The site on this target, a RelE/ParE family toxin from Bacteroidota, posed a problem of mixed chemistry. Its largely helical surface set alanines, valines and other aliphatic residues among carboxylates, lysines and glutamines. A binder had to cover nonpolar surface without stranding the charged groups beside it.

The target's sequence: MVEINWTKQAVKDIDNIAEFIAKDSEHYAQIQVQRLLLSVKPLERFPKRGKVVPEKQDPSIREVLVGSYRVIYRIVSKTRIDVPFITANDYLKTALPSKQNNHFFFGWVS

The starting binder, a 72-residue helical miniprotein: MDEELQNFFETKIDKFEERLRRLGDEEARRELARRIRALRRGVRENRTSFRILRYELRQLREMLEEEERRRR

Predicted complex (target, then binder):
Amino acid sequence: MVEINWTKQAVKDIDNIAEFIAKDSEHYAQIQVQRLLLSVKPLERFPKRGKVVPEKQDPSIREVLVGSYRVIYRIVSKTRIDVPFITANDYLKTALPSKQNNHFFFGWVS
Amino acid sequence: MDEELQNFFETKIDKFEERLRRLGDEEARRELARRIRALRRGVRENRTSFRILRYELRQLREMLEEEERRRR
Repeated sequence: MVEINWTKQAVKDIDNIAEFIAKDSEHYAQIQVQRLLLSVKPLERFPKRGKVVPEKQDPSIREVLVGSYRVIYRIVSKTRIDVPFITANDYLKTALPSKQNNHFFFGWVS
Repeated sequence: MDEELQNFFETKIDKFEERLRRLGDEEARRELARRIRALRRGVRENRTSFRILRYELRQLREMLEEEERRRR
């Protein structure tokens, strides 16, 4: 079994997502956090299940899509996965070239 | 709450307790320890809602940060 380590930044991202949604719905905020947390559970047995992040071209950096979010993870070792951050799932938008690319969207890296 | 959410809050409580042990003010440490233990029990017994857990943890974290700034 591979250990999943949610980094401090990823926990902060979850908190921020929950806070944003909770302004309109505490119930949906809870559902979304559950979905984010559940999304990485299969990686304990199948660490290569997520797709390689296109903009990184590093087979250890992968993603799982969860509705509007991309959960970015890194296979650190045979026994450890880190989840360093969560970003917006904007894949359809990034099918068109983006002028500025952060680590979270498909597009160019200069 | 499902197991993944309970584990999420348990981990946050664990990190809070690690920081709490370093607090010099014994009375503040004792008070915060009592409150975080009650919150952990609510998580483990699945009695405390997601909204309340988020609110209480934020309040406790703010209190701990304030006490950390007051060192004498």

Every structure and binding outcome here came from prediction, and nothing was measured. A script chose the changes and applied them to the template, meaning the best design so far. Changes always refer to binder residues. The starting binder could not be placed on the target with confidence.

## Variant 1: F50Y/R58H

Both changes fell in the binder's third helix, where neither F50 nor R58 had assignable contacts. Predicted affinity decreased relative to the template. The added hydroxyl and the shorter, mostly neutral histidine left the placement uncertain, so no contact could explain the loss.

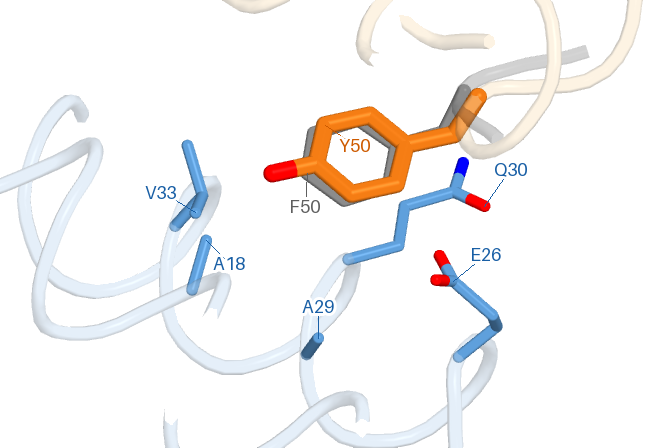
F50Y near target A18, E26, A29, Q30 and V33, with the old side chain gray, the new one orange and target residues blue. Only one of the repeated predictions is pictured each time, with dashes for its possible hydrogen bonds; the description keeps to bonds found in a majority of the models.

## Variant 2: E4D/L5F

In the first helix, an acid was shortened and a leucine became aromatic, again with no known partners. The pair weakened the predicted association. No reliable pose emerged, and neither change could be singled out.

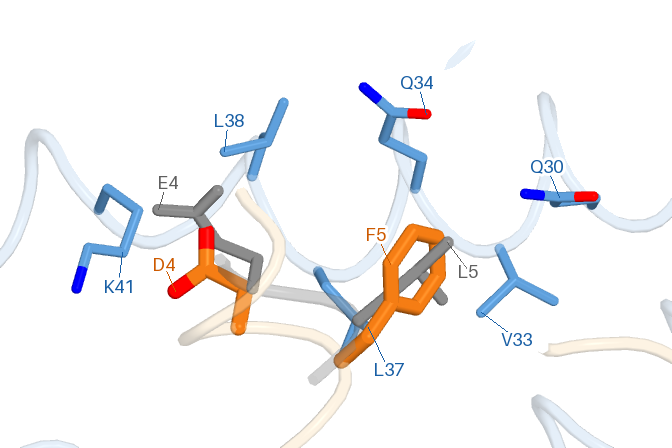
E4D/L5F near target Q30, V33, Q34, L37, L38 and K41.

## Variant 3: D2S/F8R

These changes removed an acid from the binder's N-terminal loop and exchanged a first-helix ring for a cation, both at positions with unknown contacts. They yielded a looser predicted binder. Its placement remained unresolved, as did the cause, and the starting design stayed the template.

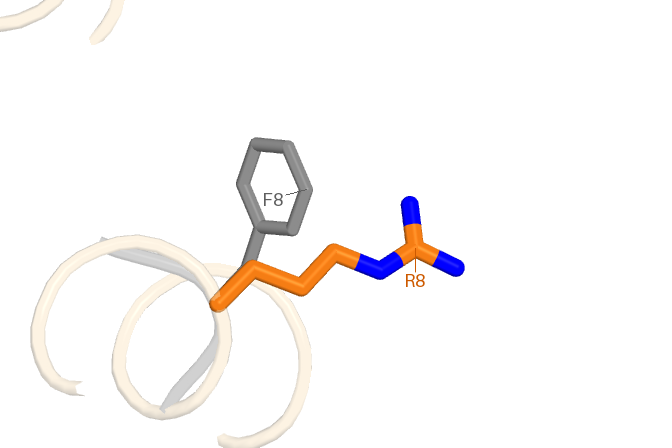
F8R, with the old binder overlaid on the new pose and no target residue close enough to draw.

## Variant 4: K12W/L39T

Binder K12 lay in the first helix and L39 in the second, neither with established contacts. With K12W/L39T, the binder was expected to bind more tightly.

A confident pose appeared, in which W12 packed against target V11 and D15 while T39 made no consistent contact. The broad indole plausibly anchored the first helix by covering the valine, although an indirect contribution from T39 could not be excluded. Both changes entered the template.

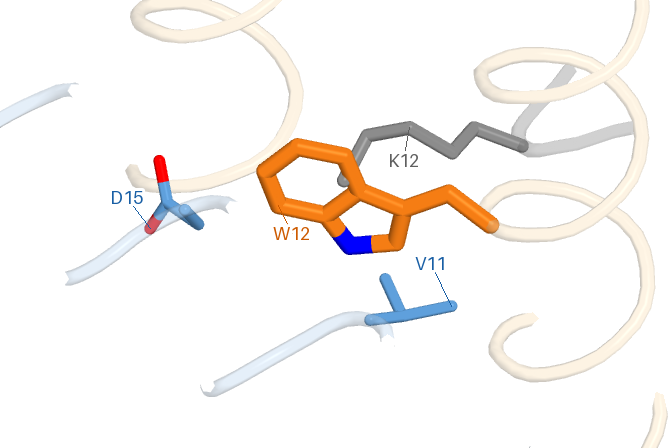
K12W beside target V11 and D15.

## Variant 5: R54I

Binder R54, in the third helix, formed salt bridges with target D15, E19 and E26 and lay against A18. Under R54I, the modelled interaction was strongly disfavoured. The pose became unreliable, probably because a short hydrocarbon could neither span this acidic cluster nor balance its charge.

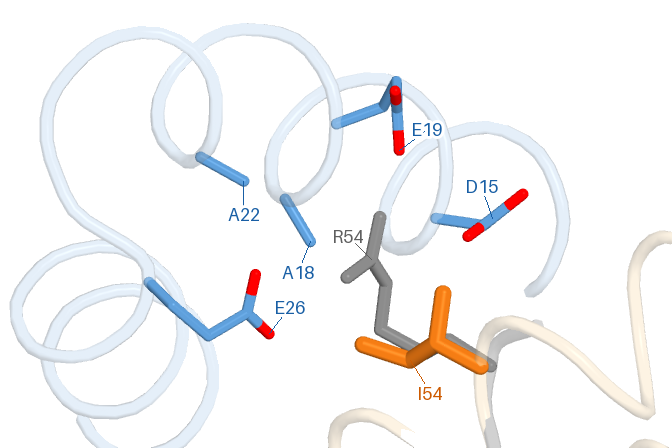
R54I, overlaid on the template's pose, with target D15, A18, E19, A22 and E26.

## Variant 6: F50N

Binder F50 rested on target A18, A29, Q30 and V33. Following F50N, predicted affinity fell sharply, and the binder no longer had a well-defined position. Small alanine side chains leave room for a ring to lie close to a helix, and asparagine was presumably too small and polar to fill that space.

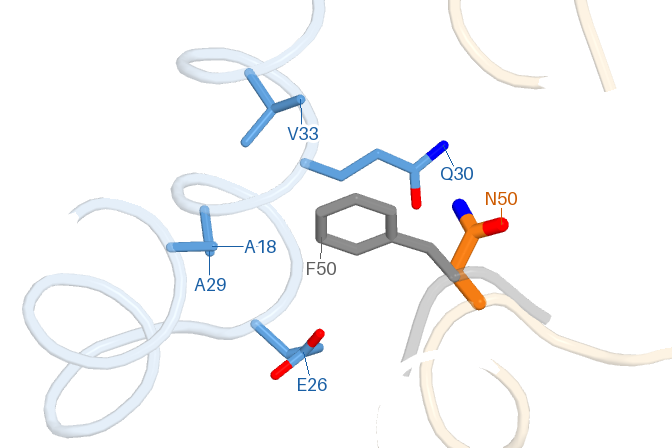
F50N, overlaid on the template's pose, with target A18, E26, A29, Q30 and V33.

## Variant 7: F8Y/R54L

Binder F8 touched the aliphatic patch of target V11, I14 and L37, while R54 served the acidic cluster. Relative to the template, the pair greatly weakened the computed association. No dependable pose remained. Losing the arginine could have sufficed, as R54I suggested, so the tyrosine's own effect was unknown.

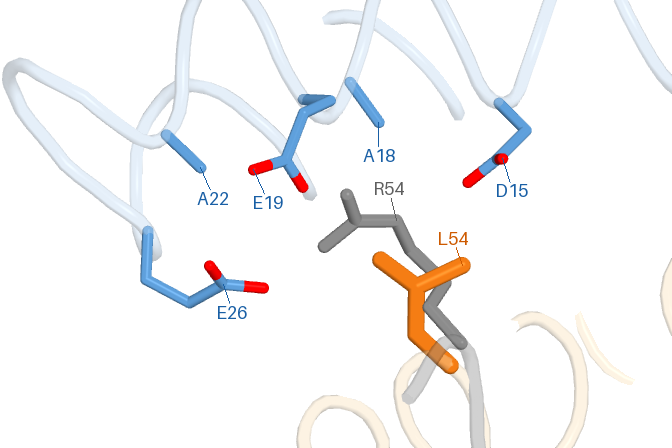
R54L, overlaid on the template's pose, with target D15, A18, E19, A22 and E26.

## Variant 8: D2Y/F8M

Binder D2 only grazed target Q34, whereas F8 lay on the aliphatic patch. D2Y/F8M yielded a much looser predicted binder, with no trustworthy placement. Methionine is nonpolar but flexible, and may have been a poor substitute for a rigid, flat ring. The bulky tyrosine in the loop could also have contributed.

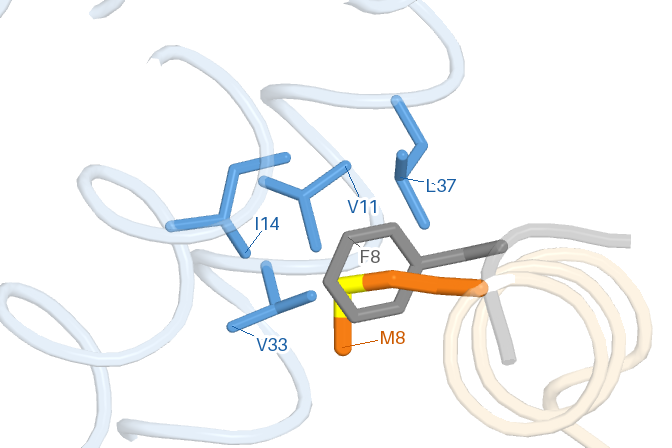
F8M near target V11, I14, V33 and L37.

## Variant 9: R19F

Binder R19, in the first helix, held its positive charge close to that of target K8. With R19F, the binder was expected to bind far less tightly, and its pose became uncertain.

The contacts did not explain this, since removing a repulsion should have helped. Perhaps a bulky hydrophobic ring suited this polar edge even less.

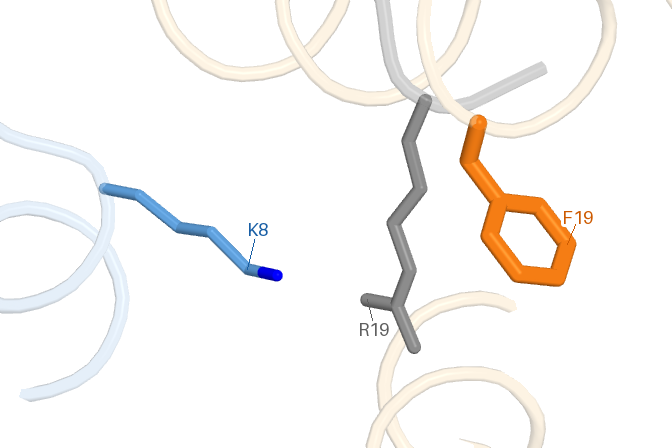
R19F, overlaid on the template's pose, with target K8.

## Variant 10: F8Y/F50L

Binder F8 covered target V11, I14 and L37, and F50 covered the patch around A29 and V33. With both replaced, the predicted interaction was heavily disfavoured, and no clear pose survived. Tyrosine may have pushed a hydroxyl into nonpolar surroundings, and leucine offered less surface than a ring, but their shares of the loss could not be separated.

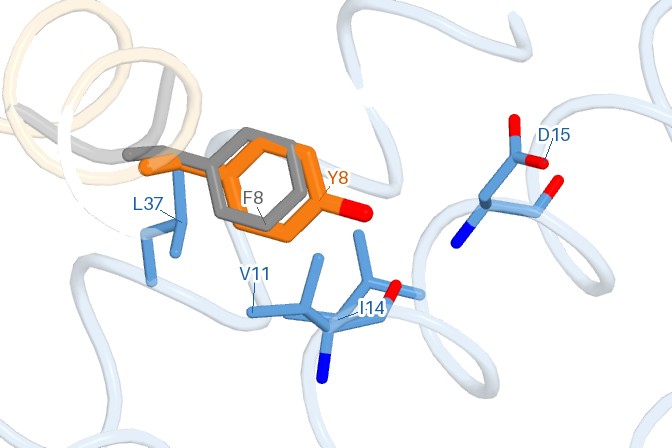
F8Y, overlaid on the template's pose, with target V11, I14, D15 and L37.

## Variant 11: F50R

Arginine replaced the binder ring that sat on target A18, A29, Q30 and V33. Computed affinity dropped steeply, and the binder could not be placed reliably. Target E26 was nearby, but evidently did not compensate. Together with F50N, this suggested that the patch needed nonpolar bulk, which length alone could not supply.

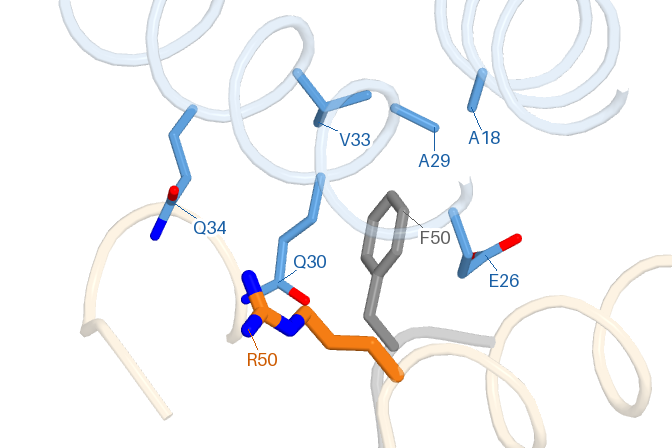
F50R, overlaid on the template's pose, with target A18, E26, A29, Q30, V33 and Q34.

## Variant 12: K15H

Binder K15, in the first helix, lay against T7 in a target loop. Relative to the template, K15H greatly strengthened the predicted association.

H15 hydrogen-bonded to the backbone of target W6, a strand residue, and packed against T7 and K8. The compact imidazole probably held its polar group in place better than a flexible lysine could, and it carried less positive charge next to target K8. The change was carried forward.

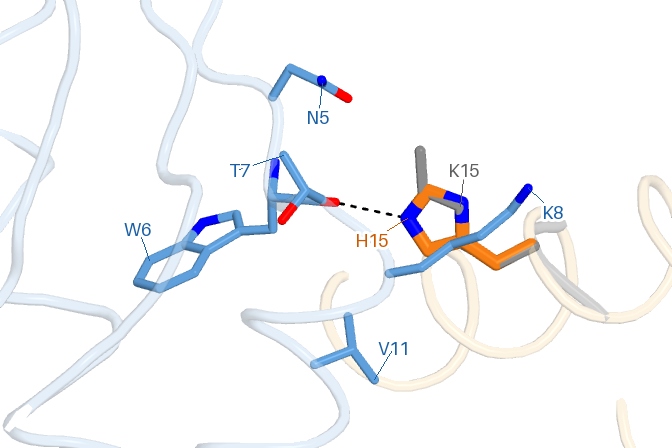
K15H beside target N5, W6, T7, K8 and V11.

## Variant 13: E4D/L5I

Binder E4 lay along target L37, L38 and K41, forming a salt bridge with the lysine, and L5 touched Q30, V33 and Q34. E4D/L5I yielded a looser binder in the prediction.

D4 kept the salt bridge and L37 but no longer packed on L38 or K41, and I5 lost V33. Binder D2 gained packing against target Q34. Both replacements preserved chemical class while shortening reach, so lost packing was the likely cost.

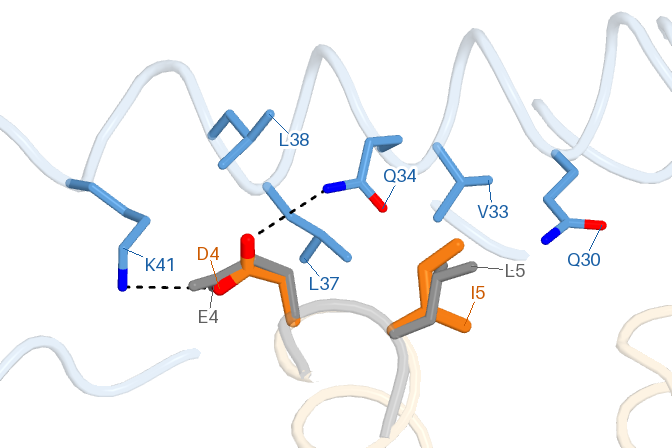
E4D/L5I beside target Q30, V33, Q34, L37, L38 and K41.

## Variant 14: R58S

Binder R58 lay against target D15 and E19, forming a salt bridge with D15. With R58S, binding was expected to be much weaker.

Serine made no lasting contact. Nearby, binder R54 lost its bridge to target E19, and F50 traded A18 for E26. In the first helix, H15 gained target V11 and R22 approached the like charge of target K8. The arginine therefore seemed both to pair with an acid and to steady its neighbours.

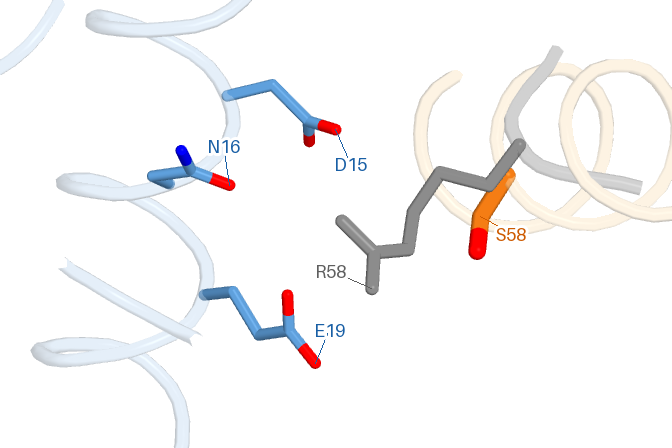
R58S near target D15, N16 and E19.

## Variant 15: L5N/F8Y

Binder L5 rested on target Q30, V33 and Q34, and F8 on V11, I14 and L37. Under L5N/F8Y, the modelled interaction was strongly disfavoured, leaving no credible pose. Both changes brought polar groups to a largely nonpolar surface, a likely penalty. F8Y had again appeared in a weaker variant, but never alone.

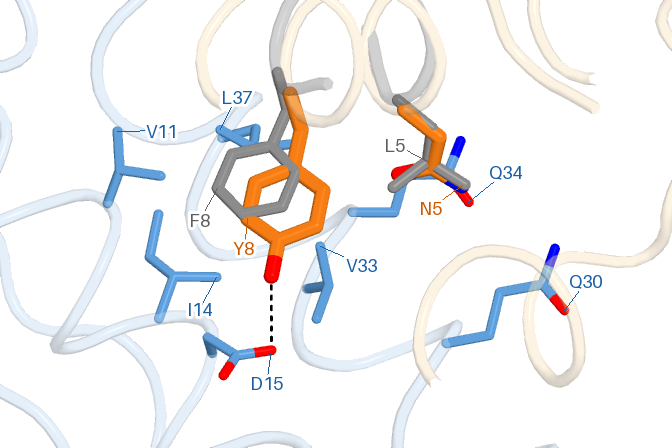
L5N/F8Y near target V11, I14, D15, Q30, V33, Q34 and L37.

## Variant 16: E45Q

Binder E45, in the second helix, had no regular partner on the target. Following E45Q, predicted affinity was essentially maintained. Glutamine also stayed out of the interface, so this charge apparently mattered little. The template kept E45.

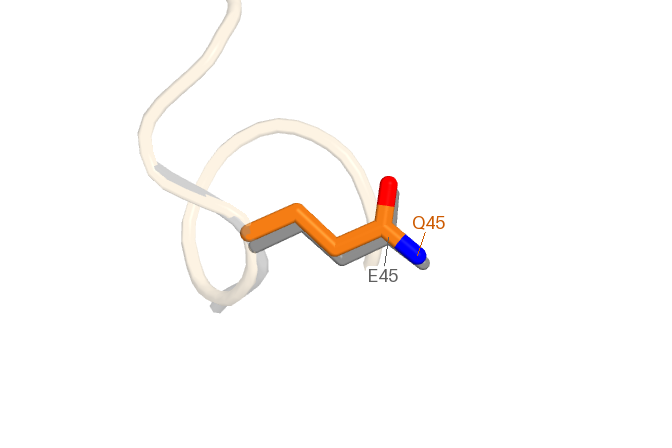
E45Q, with no target residue close enough to draw.

## Variant 17: E4W/R54H

Binder E4 paired with target K41 and touched L37 and L38, while R54 bridged D15, E19 and E26. The two changes greatly weakened the computed association.

The pose shifted. W4 packed against target W6, L37, V40 and K41, and H54 against Q30 and V33, away from the acids. Binder D2 exchanged a hydrogen bond to target Q34 for a bridge to K41, and L5 lost Q30 and V33. Binder F8 and T11 reached target W6 and K8, respectively. The new contacts apparently could not repay the lost ones, though either change might have driven the shift.

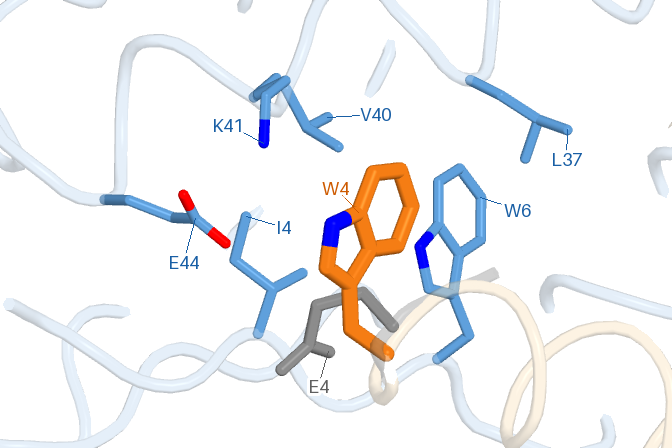
E4W, with the old binder overlaid on the new pose, near target I4, W6, L37, V40, K41 and E44.

## Variant 18: R19S/R51K

In this template, binder R19 lay against target K8, and R51, in the third helix, against E26. R19S/R51K yielded a tighter predicted binder.

S19 hydrogen-bonded to target K8 and K51 kept the contact with E26, although binder R22 came near the like charge of K8. Given the loss with R19F, removing the charge seemed insufficient, and a small hydrogen-bonding partner was the likelier advantage. A contribution from K51 remained possible, and both changes were kept.

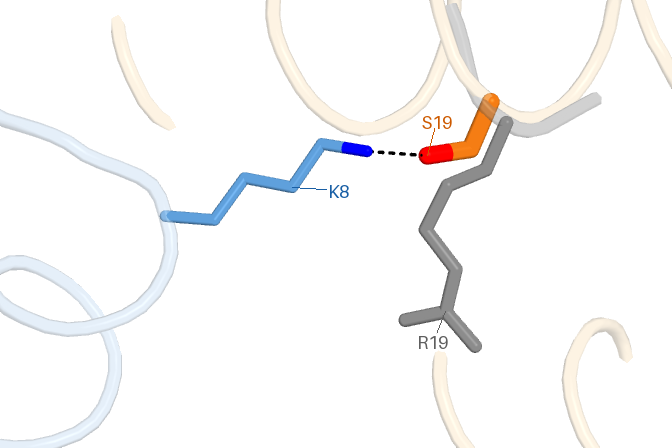
R19S beside target K8.

## What this target wanted

The best design combined K12W, K15H, R19S, L39T and R51K. It had a confident modelled interface and was predicted to bind far better than the start.

Its sequence: MDEELQNFFETWIDHFEESLRRLGDEEARRELARRIRATRRGVRENRTSFKILRYELRQLREMLEEEERRRR

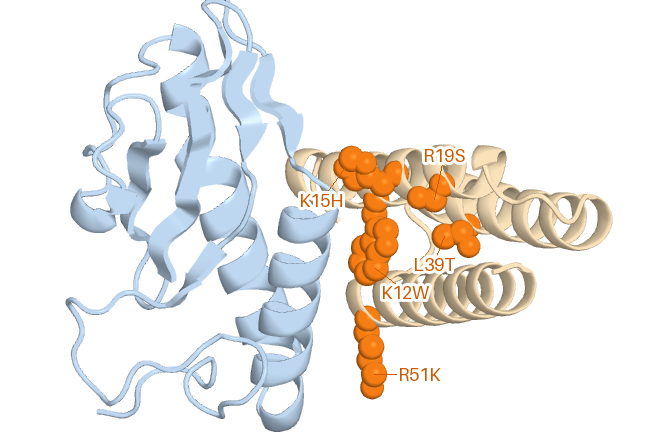
The final complex, with the target pale blue, the binder pale orange and side chains that differ from the start as orange spheres.

The predictions favoured nonpolar cover for the target's hydrophobic patches. Binder F50 lay on target A18, A29, Q30 and V33, and polar replacements there were costly. Binder F8 covered target V11, I14 and L37, W12 covered V11 and D15, and L5 reached V33, though these three were only changed in pairs with other positions. Beside them, binder E4 touched target L38 and D2 hydrogen-bonded to Q34.

Opposite target D15, E19 and E26, the predictions favoured long cations. Binder R54 bridged these acids, R58 and the untested R61 paired with D15, and K51 lay against E26. Near target W6 and K8, they favoured compact polar groups, with histidine at binder position 15 and serine at 19.

They argued against removing the arginine at binder position 54 or 58, replacing the phenylalanine at 8 or 50, shortening the side chains at 4 and 5 together, or placing a bulky hydrophobic ring at 19.